The target is a C1q domain-containing protein from Streptomycetaceae.

Target sequence, possibly a single domain: MPRTVPASASEAPGNYLTGALWSAQVKATMDFLMGSGTNGVPRFKGWASSSQSIATGTTDVAITLDTEDYDSDNGHSTSTNTSRYTIQVAGTYRVVALGGFAANATGNRKLGININGTAVRAGSIQQQGIASNSWNGCVVTEVACSVGDYIEIAMWQTSGGSLSTAASLGFGPALMVCWISS

Starting minibinder: LDEQAEEIIEKARGYRAANMTIREEDGRLKISIVSKDTGREIILYLARDEEGNLILTLDTILGGRQFIIPPN

Co-folded model of the target and the binder:
């Protein structure tokens, strides 16, 4: 279940330090801010090991993520709603989205970050397709999130037919999410 | 030289991924812990009050909190 950011509190003299208070308040804050991996700030990295066929058009398609490198707060599932990283701890997040499409010269390619199915401000790129190589893009943004918000990679393409996402270790879609502040 | 303060310092020292510096500042011992990975900082202050209590103050971007450690 969701953990909370260690609470901001006014200074309150009169509390005697016990081992329990050290652990609950001092160590927990230190673990959150200084830790890494599952002990630190909320962090997620997920990616797609398989291609996904995207129909031609300008309607966002959420990108499924079948593999996780880390998910400190269990905001993502590889079996249910696999495109979504669901925020468990409120705050401002840095979000990085990688995506790519198979080689095709026709039309445009969009890569973006959506929250709750809607494109975020300053969270998308659009470029022409590439004939000889995969098209690959990267978007970085920072976004304030509430508990329950879900973040997805969103892509579309206008080649005139179906086009597969890139699906290799270095080129496949990836979503990275990191808590940066309250 | 203050054994209670040294106990707190040793409890705080356990983060290999962080740099810890200790300085005296405005009559308090300031313990700064900075993550090597992210640059995030936590500050602990230690100071004695007029009754001899060791006052531990935690100061972070998440807010502050203060504790009393009575003299031995």
């Amino acid at each position: 279940m969701p953990r909370t950011v260690p609470a901001s509190a006014s200074e309150a003299p009169g509390n005697y330090l016990t081992g329990a208070l050290w652990s609950a308040q001092v160590k927990a804050t230190m673990d959150f801010l200084m830790g890494s991996g599952t002990n630190g700030v909320p962090r997620f990295k997920g990616w797609a090991s398989s291609s996904q066929s995207i129909a031609t058009g300008t309607t966002d398609v959420a990108i499924t993520l079948d593999t996780e490198d880390y998910d400190s707060d269990n905001g993502h599932s590889t079996s249910t709603n696999t495109s979504r990283y669901t925020i468990q701890v409120a705050g401002t997040y840095r979000v990085v989205a990688l995506g790519g499409f198979a080689a095709n010269a026709t039309g445009n390619r969009k890569l973006g970050i959506n929250i709750n199915g809607t494109a975020v401000r300053a969270g998308s790129i659009q470029q022409q397709g590439i004939a000889s190589n995969s098209w690959n893009g990267c978007v970085v943004t920072e976004v304030a999130c509430s508990v329950g918000d879900y973040i997805e990679i969103a892509m579309w393409q206008t080649s005139g037919g179906s086009l597969s996402t890139a699906a290799s270790l270095g080129f496949g879609p990836a979503l990275m999410v990191c808590w940066i502040s309250s | 030289l203050d054994e209670q303060a040294e106990e707190i310092i040793e409890k705080a020292r356990g983060y290999r991924a962080a740099n810890m510096t200790i300085r005296e500042e405005d009559g308090r011992l300031k313990i700064s812990i900075v993550s090597k990975d992210t640059g995030r900082e936590i500050i602990l202050y230690l100071a004695r009050d007029e009754e001899g209590n060791l006052i531990l103050t935690l100061d972070t971007i998440l807010g502050g909190r203060q504790f009393i450690i009575p003299p031995n």

All structures and effects on binding described here are computed, not measured.

## Trial 1: Leu44Phe + Arg65Lys

The starting design is the first template. Its strand residue Leu44 grazes target Val26, while its Arg65, on the last strand, lies against target Gln25 and hydrogen-bonds to it. The double replacement is disfavored by the calculation. No reliable bound structure emerges, so the loss cannot be traced to either side chain.

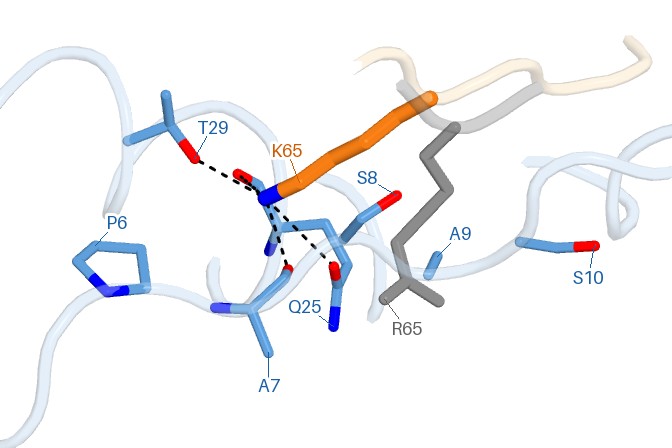
Arg65Lys near target Pro6 to Ser10, Gln25 and Thr29, with the old side chain gray, the new one orange and the target's residues blue. The close-ups each come from a single predicted structure, whose polar contacts are dashed; a bond that most other predictions lack is treated as absent in the text.

## Trial 2: Ile61Trp + Gln66Met

Binder Ile61 sits in a loop against target Leu33, and binder Gln66 skims target Glu11, Ala12, Pro13 and Asn15. Predicted affinity is far lower, and the variant's placement is uncertain. An indole may be too large for the space beside target Leu33, although the methionine could also contribute.

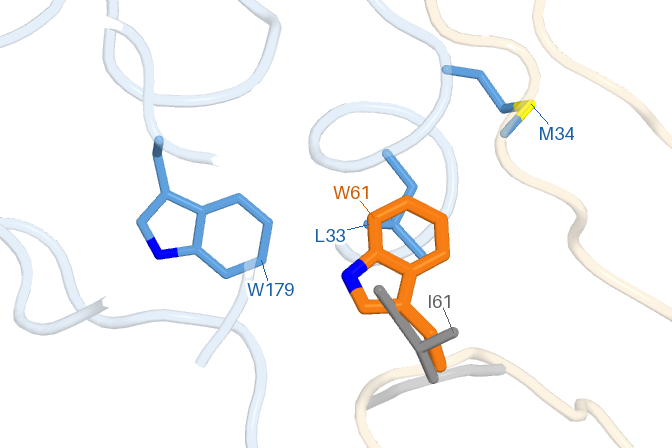
Ile61Trp, overlaid on the template's pose, with target Leu33, Met34 and Trp179.

## Trial 3: Ile8Leu + Thr38Tyr + Leu62Phe

The binder's helical Ile8 meets target Trp22, and its Thr38 brushes target Leu33. Its loop residue Leu62 nestles among target Val5, Pro6, Phe32, Leu33 and Trp179, with a backbone hydrogen bond to target Ser8. This combination is predicted to be severely damaging. It yields no dependable complex to inspect. A rigid ring could fit poorly in the enclosed site of Leu62, but the three effects are not separated.

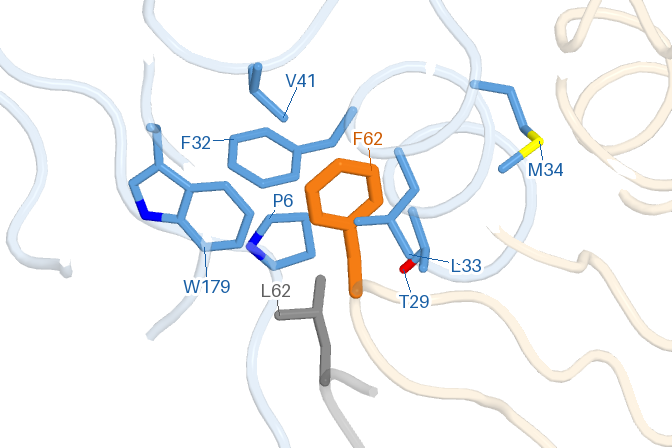
Leu62Phe, overlaid on the template's pose, among target Pro6, Phe32, Leu33 and Trp179.

## Trial 4: Arg40Phe

On the binder's third strand, Arg40 rests on target Val41 and hydrogen-bonds to the backbone of target Trp179. Phenylalanine is favored by the calculation and enters the template.

The ring gives up the hydrogen bond and contacts target Leu33, Val41, Trp179 and Ile180. Elsewhere, binder Ala18 reaches target Met34, while binder Leu62 leaves target Phe32 and binder Gly64 loses its backbone bond to target Ala9. Covering this nonpolar patch is apparently worth those losses, perhaps because a phenyl ring sheds water much more easily than a charged guanidinium group.

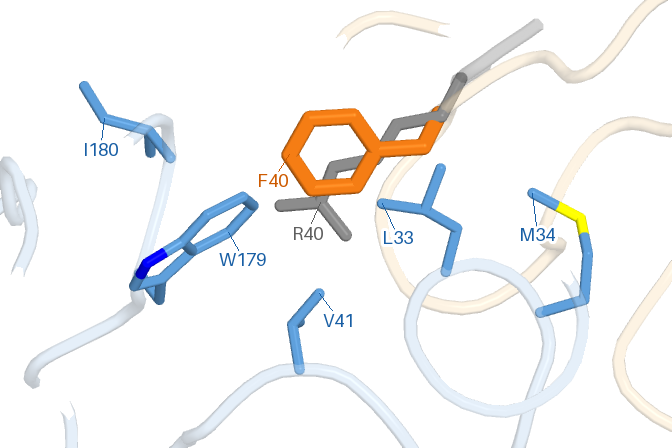
Arg40Phe with target Leu33, Met34, Val41, Trp179 and Ile180.

## Trial 5: Ala18Trp + Ile42Met + Arg65Trp

In the template, Ala18 touches target Met34, and Ile42 lies on target Met30, Leu33 and Met34. Binder Arg65 contacts target Ala9 and Gln25, hydrogen-bonding to the latter and to the backbone of target Ala7. The variant is expected to be a much weaker binder. Its binding mode is unresolved, so crowding of the target helix from position 18 or 42 is only a conjecture.

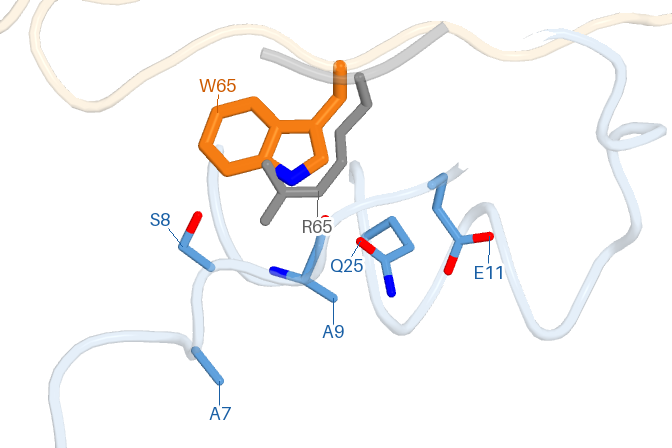
Arg65Trp, overlaid on the template's pose, with target Ala7, Ser8, Ala9, Glu11 and Gln25.

## Trial 6: Ile8Leu + Thr60Met + Ile61Thr

Binder Ile8 contacts target Trp22. In the binder's loop, Thr60 touches target Thr29 and Leu33, and Ile61 leans on that same leucine. The calculation strongly disfavors these replacements.

Leu8 keeps the tryptophan contact, but Met60 reaches only target Thr29, and Thr61 has no lasting partner. Binder Leu62 loses both target Leu33 and its bond to target Ser8, and binder Leu56 parts from target Trp22. The likely cost is that consecutive loop residues all release target Leu33.

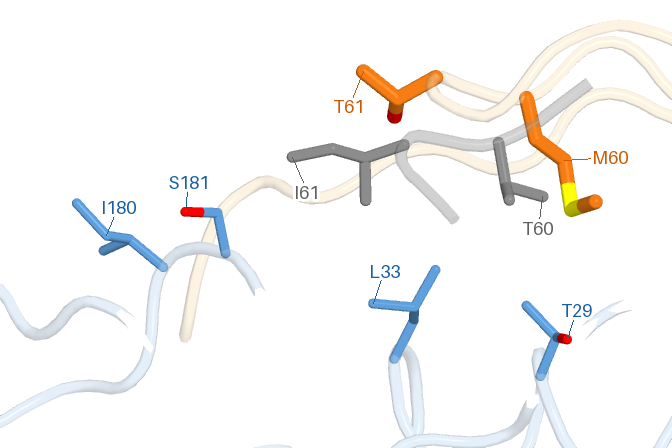
Thr60Met and Ile61Thr with target Thr29, Leu33, Ile180 and Ser181.

## Trial 7: Ile33Val + Asp37Gln + Ile42Trp

The template's Ile33 meets target Met34, its Asp37 lies against target Arg43, and its Ile42 covers target Met30, Leu33 and Met34. Predicted affinity is lower.

Val33 retains its contact, whereas Gln37 only grazes target Gly35 and Arg43. Trp42 lies toward target Val26, Thr29 and Met30 and hydrogen-bonds to the threonine. Binder Leu62 regains target Phe32, but binder Leu58 and Thr60 lose target Val26 and Thr29, respectively. The indole seems to win its contacts by displacing its neighbors, and removing the negative charge near target Arg43 may add to the cost.

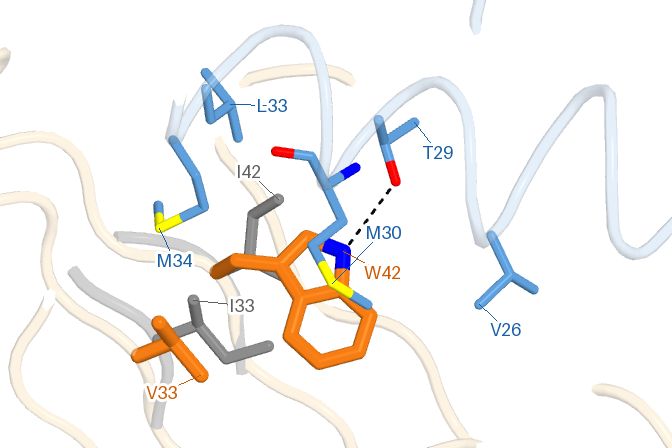
Ile42Trp and Ile33Val with target Val26, Thr29, Met30, Leu33 and Met34.

## Trial 8: Ser35His + Ile42Ala

These binder residues occupy adjacent strands, Ser35 facing target Met34 and Ile42 facing target Met30, Leu33 and Met34. The pair is predicted to be advantageous, and both replacements are carried forward.

His35 stays on target Met34 and adds a hydrogen bond to the backbone of target Gly35. Ala42 touches only target Met30, yet binder Ile33 now reaches that methionine too, and binder Leu58 gains target Thr29. A small residue at 42 may let the sheet settle against the target helix while histidine secures the helix end, though neither can be credited alone.

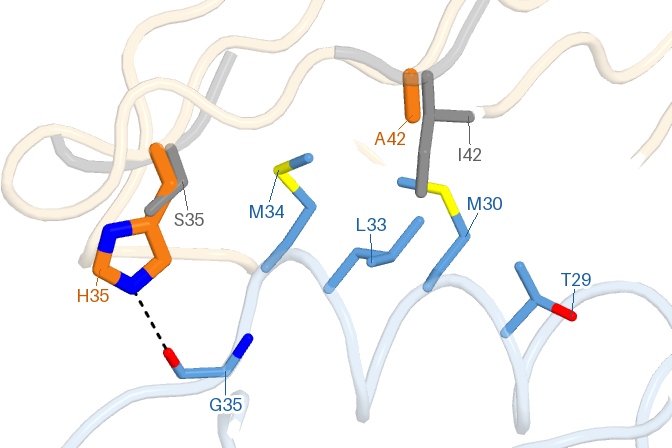
Ile42Ala and Ser35His with target Thr29, Met30, Leu33, Met34 and Gly35.

## Trial 9: Ile33Leu + Gly64Val + Gln66Thr

Binder Ile33 spans target Met30 and Met34. On the binder's last strand, Gly64 makes glancing contact with target Ala9 to Glu11, as Gln66 does with target Ala12. The variant is expected to be a stronger binder and becomes the template.

Binder Leu33 keeps both methionines, binder Ala42 gains target Met34, and Val64 and Thr66 remain peripheral. The contacts explain little here. Leucine may fit the methionines more closely, or the two β-branched residues may stabilize the strand.

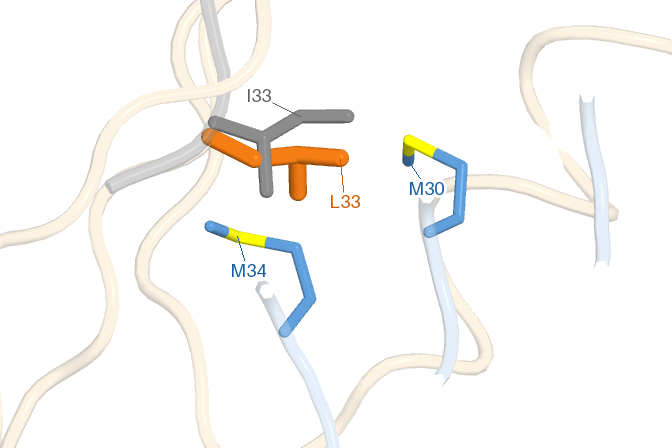
Binder Ile33Leu with target Met30 and Met34.

## Trial 10: His35Arg + Leu62Thr

Binder His35 engages target Met34 and the Gly35 backbone. Binder Leu62 now contacts target Val5, Pro6, Thr29 and Leu33, with its backbone bonded to target Ser8. Predicted affinity drops sharply.

Arg35 preserves the histidine's interactions but brings a positive charge close to target Arg43. Thr62 retains only target Val5. Charge repulsion and an underfilled hydrophobic site are both plausible causes. Together with trial 3, this suggests that position 62 suits the size and shape of leucine.

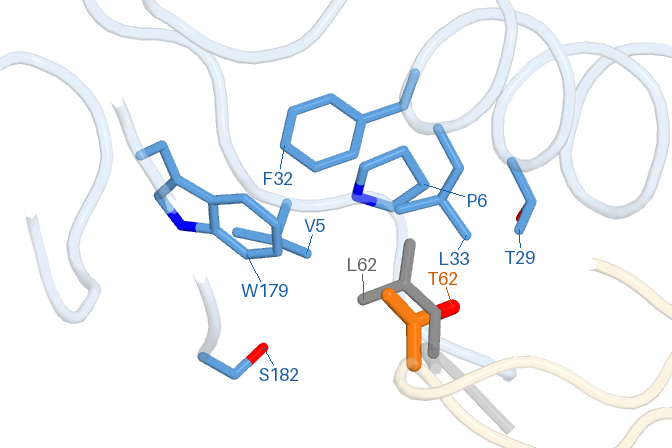
Leu62Thr with target Val5, Pro6, Thr29, Phe32, Leu33 and Trp179.

## Trial 11: His35Leu + Leu58Phe + Arg65Lys

In the template, His35 touches target Met34 and bonds to target Gly35, Leu58 rests on target Val26 and Thr29, and Arg65 bonds to target Gln25. The set is heavily disfavored by the calculation.

Leu35 and Lys65 keep their packing partners but lack the hydrogen bonds. Phe58 extends to target Met30, while binder Leu33 loses target Met34 and the salt bridge between binder Asp37 and target Arg43 breaks. Weaker anchoring at the helix end, possibly compounded by the ring wedging the surfaces apart, could account for the result.

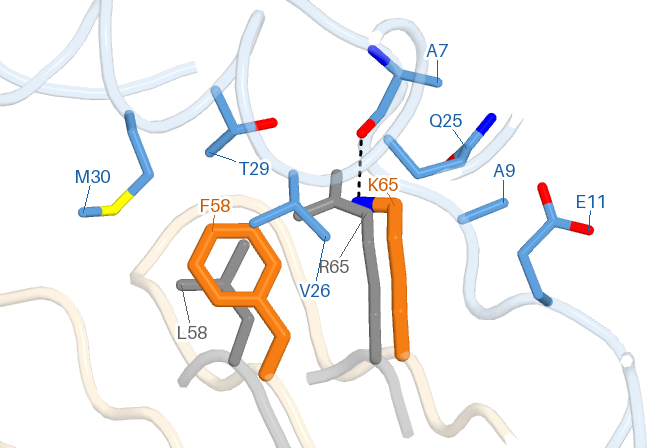
Arg65Lys and Leu58Phe with target Ala9, Gln25, Val26, Thr29 and Met30.

## Trial 12: Tyr15Lys

From a binder loop, Tyr15 lies across target Met30, Asp31 and Met34 and hydrogen-bonds to the aspartate. Lysine is predicted to be damaging.

Lys15 finds no stable contact, and binder Leu62 loses target Thr29. Binder Arg16 moves in to touch target Met30 and form a salt bridge with target Asp31, and binder Ile8 regains target Trp22, but these gains fall short. Tyrosine probably suits the site because it both covers the methionines and offers the aspartate a hydroxyl.

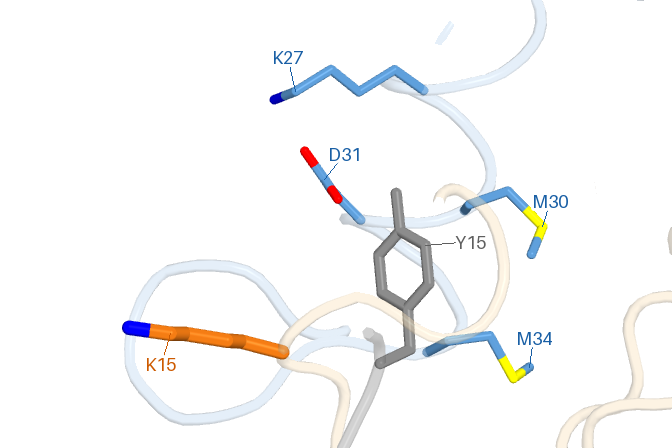
Tyr15Lys with target Lys27, Met30, Asp31 and Met34.

## Trial 13: Val34Ala

Binder Val34, on the second strand, scarcely reaches target Met34. Predicted affinity is essentially unchanged, and the template keeps valine. Alanine makes the same marginal contact. Side chains alternate between the faces of a strand, so with binder positions 33 and 35 facing the target, this one presumably points away.

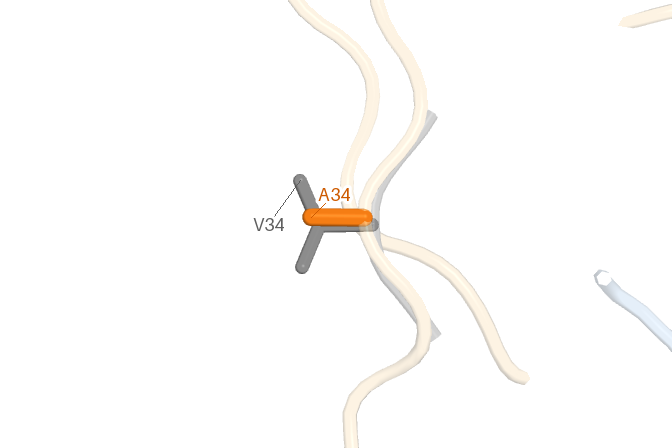
Val34Ala, with no target residue near enough to be drawn.

## Trial 14: Glu6Gln + Arg65Lys

Glu6 on the binder's helix has no persistent target partner, while binder Arg65 lies along target Gln25 and bonds to it. The pair is predicted to be tolerated, without gain, and is not adopted.

Gln6 stays out of the interface. Lys65 touches target Ser8 and Gln25 without the hydrogen bond, and binder Leu62 loses target Thr29. That bond appears dispensable, which points to the accompanying replacements as the likelier causes in trials 1 and 11.

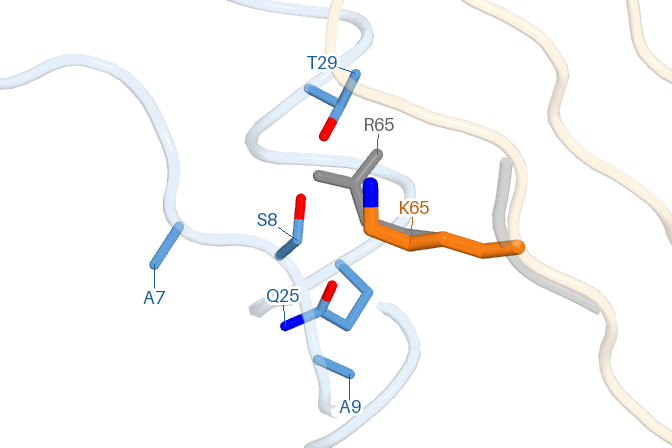
Arg65Lys with target Ala7, Ser8, Ala9, Gln25 and Thr29.

## Trial 15: Arg65Trp

Binder Arg65, the partner of target Gln25, is now replaced alone. The calculation neither favors nor disfavors tryptophan, so arginine stays. The indole contacts target Ser8, Gln25 and Thr29 and hydrogen-bonds to the glutamine. The site seems open enough for quite different long side chains, suggesting that the loss in trial 5 involves position 18 or 42.

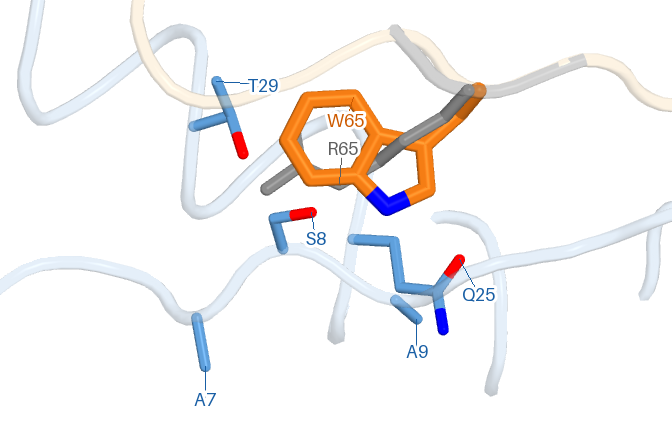
Arg65Trp with target Ala7, Ser8, Ala9, Gln25 and Thr29.

## The design and its target

The best design is the template from trial 9, carrying Ile33Leu + Ser35His + Arg40Phe + Ile42Ala + Gly64Val + Gln66Thr. Its interface is modelled with confidence, and its predicted affinity is far higher than that of the start.

Final sequence: LDEQAEEIIEKARGYRAANMTIREEDGRLKISLVHKDTGFEAILYLARDEEGNLILTLDTILGVRTFIIPPN

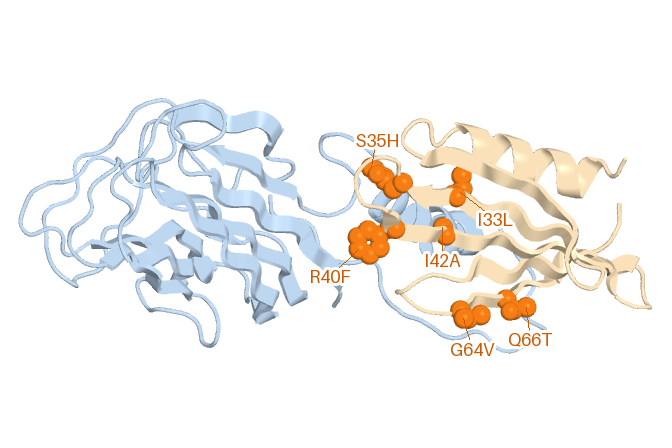
The final complex, with the target pale blue, the binder pale orange and the side chains that differ from the start as orange spheres.

The predictions favor a binder that covers the largely nonpolar helical face formed by target Val26, Thr29, Met30, Leu33 and Met34. On the binder, this means leucines at 33, 58 and 62, Thr60 and Ile61 in the loop, and a small residue at 42, seen here together with His35. Single replacements give the clearest support to two binder aromatics: Phe40 on the patch around target Val41 and Trp179, and Tyr15 across the target's methionines and Asp31.

At the margins, the favored design pairs binder His35 with the backbone of target Gly35, and binder Asp37 with target Arg43. Binder Phe67 to Pro70, never varied here, add nonpolar contacts around target Tyr16 and Leu17, with backbone hydrogen bonds from Ile68. Binder position 34 tolerates alanine, and 65 accepts lysine or tryptophan.

The calculations disfavor lysine at binder position 15. On the less direct evidence of combined replacements, they also argue against large rings at 18, 42, 44, 58, 61 or 62, threonine at 61 or 62, and a residue at 35 that either cannot hydrogen-bond or sets a positive charge beside target Arg43.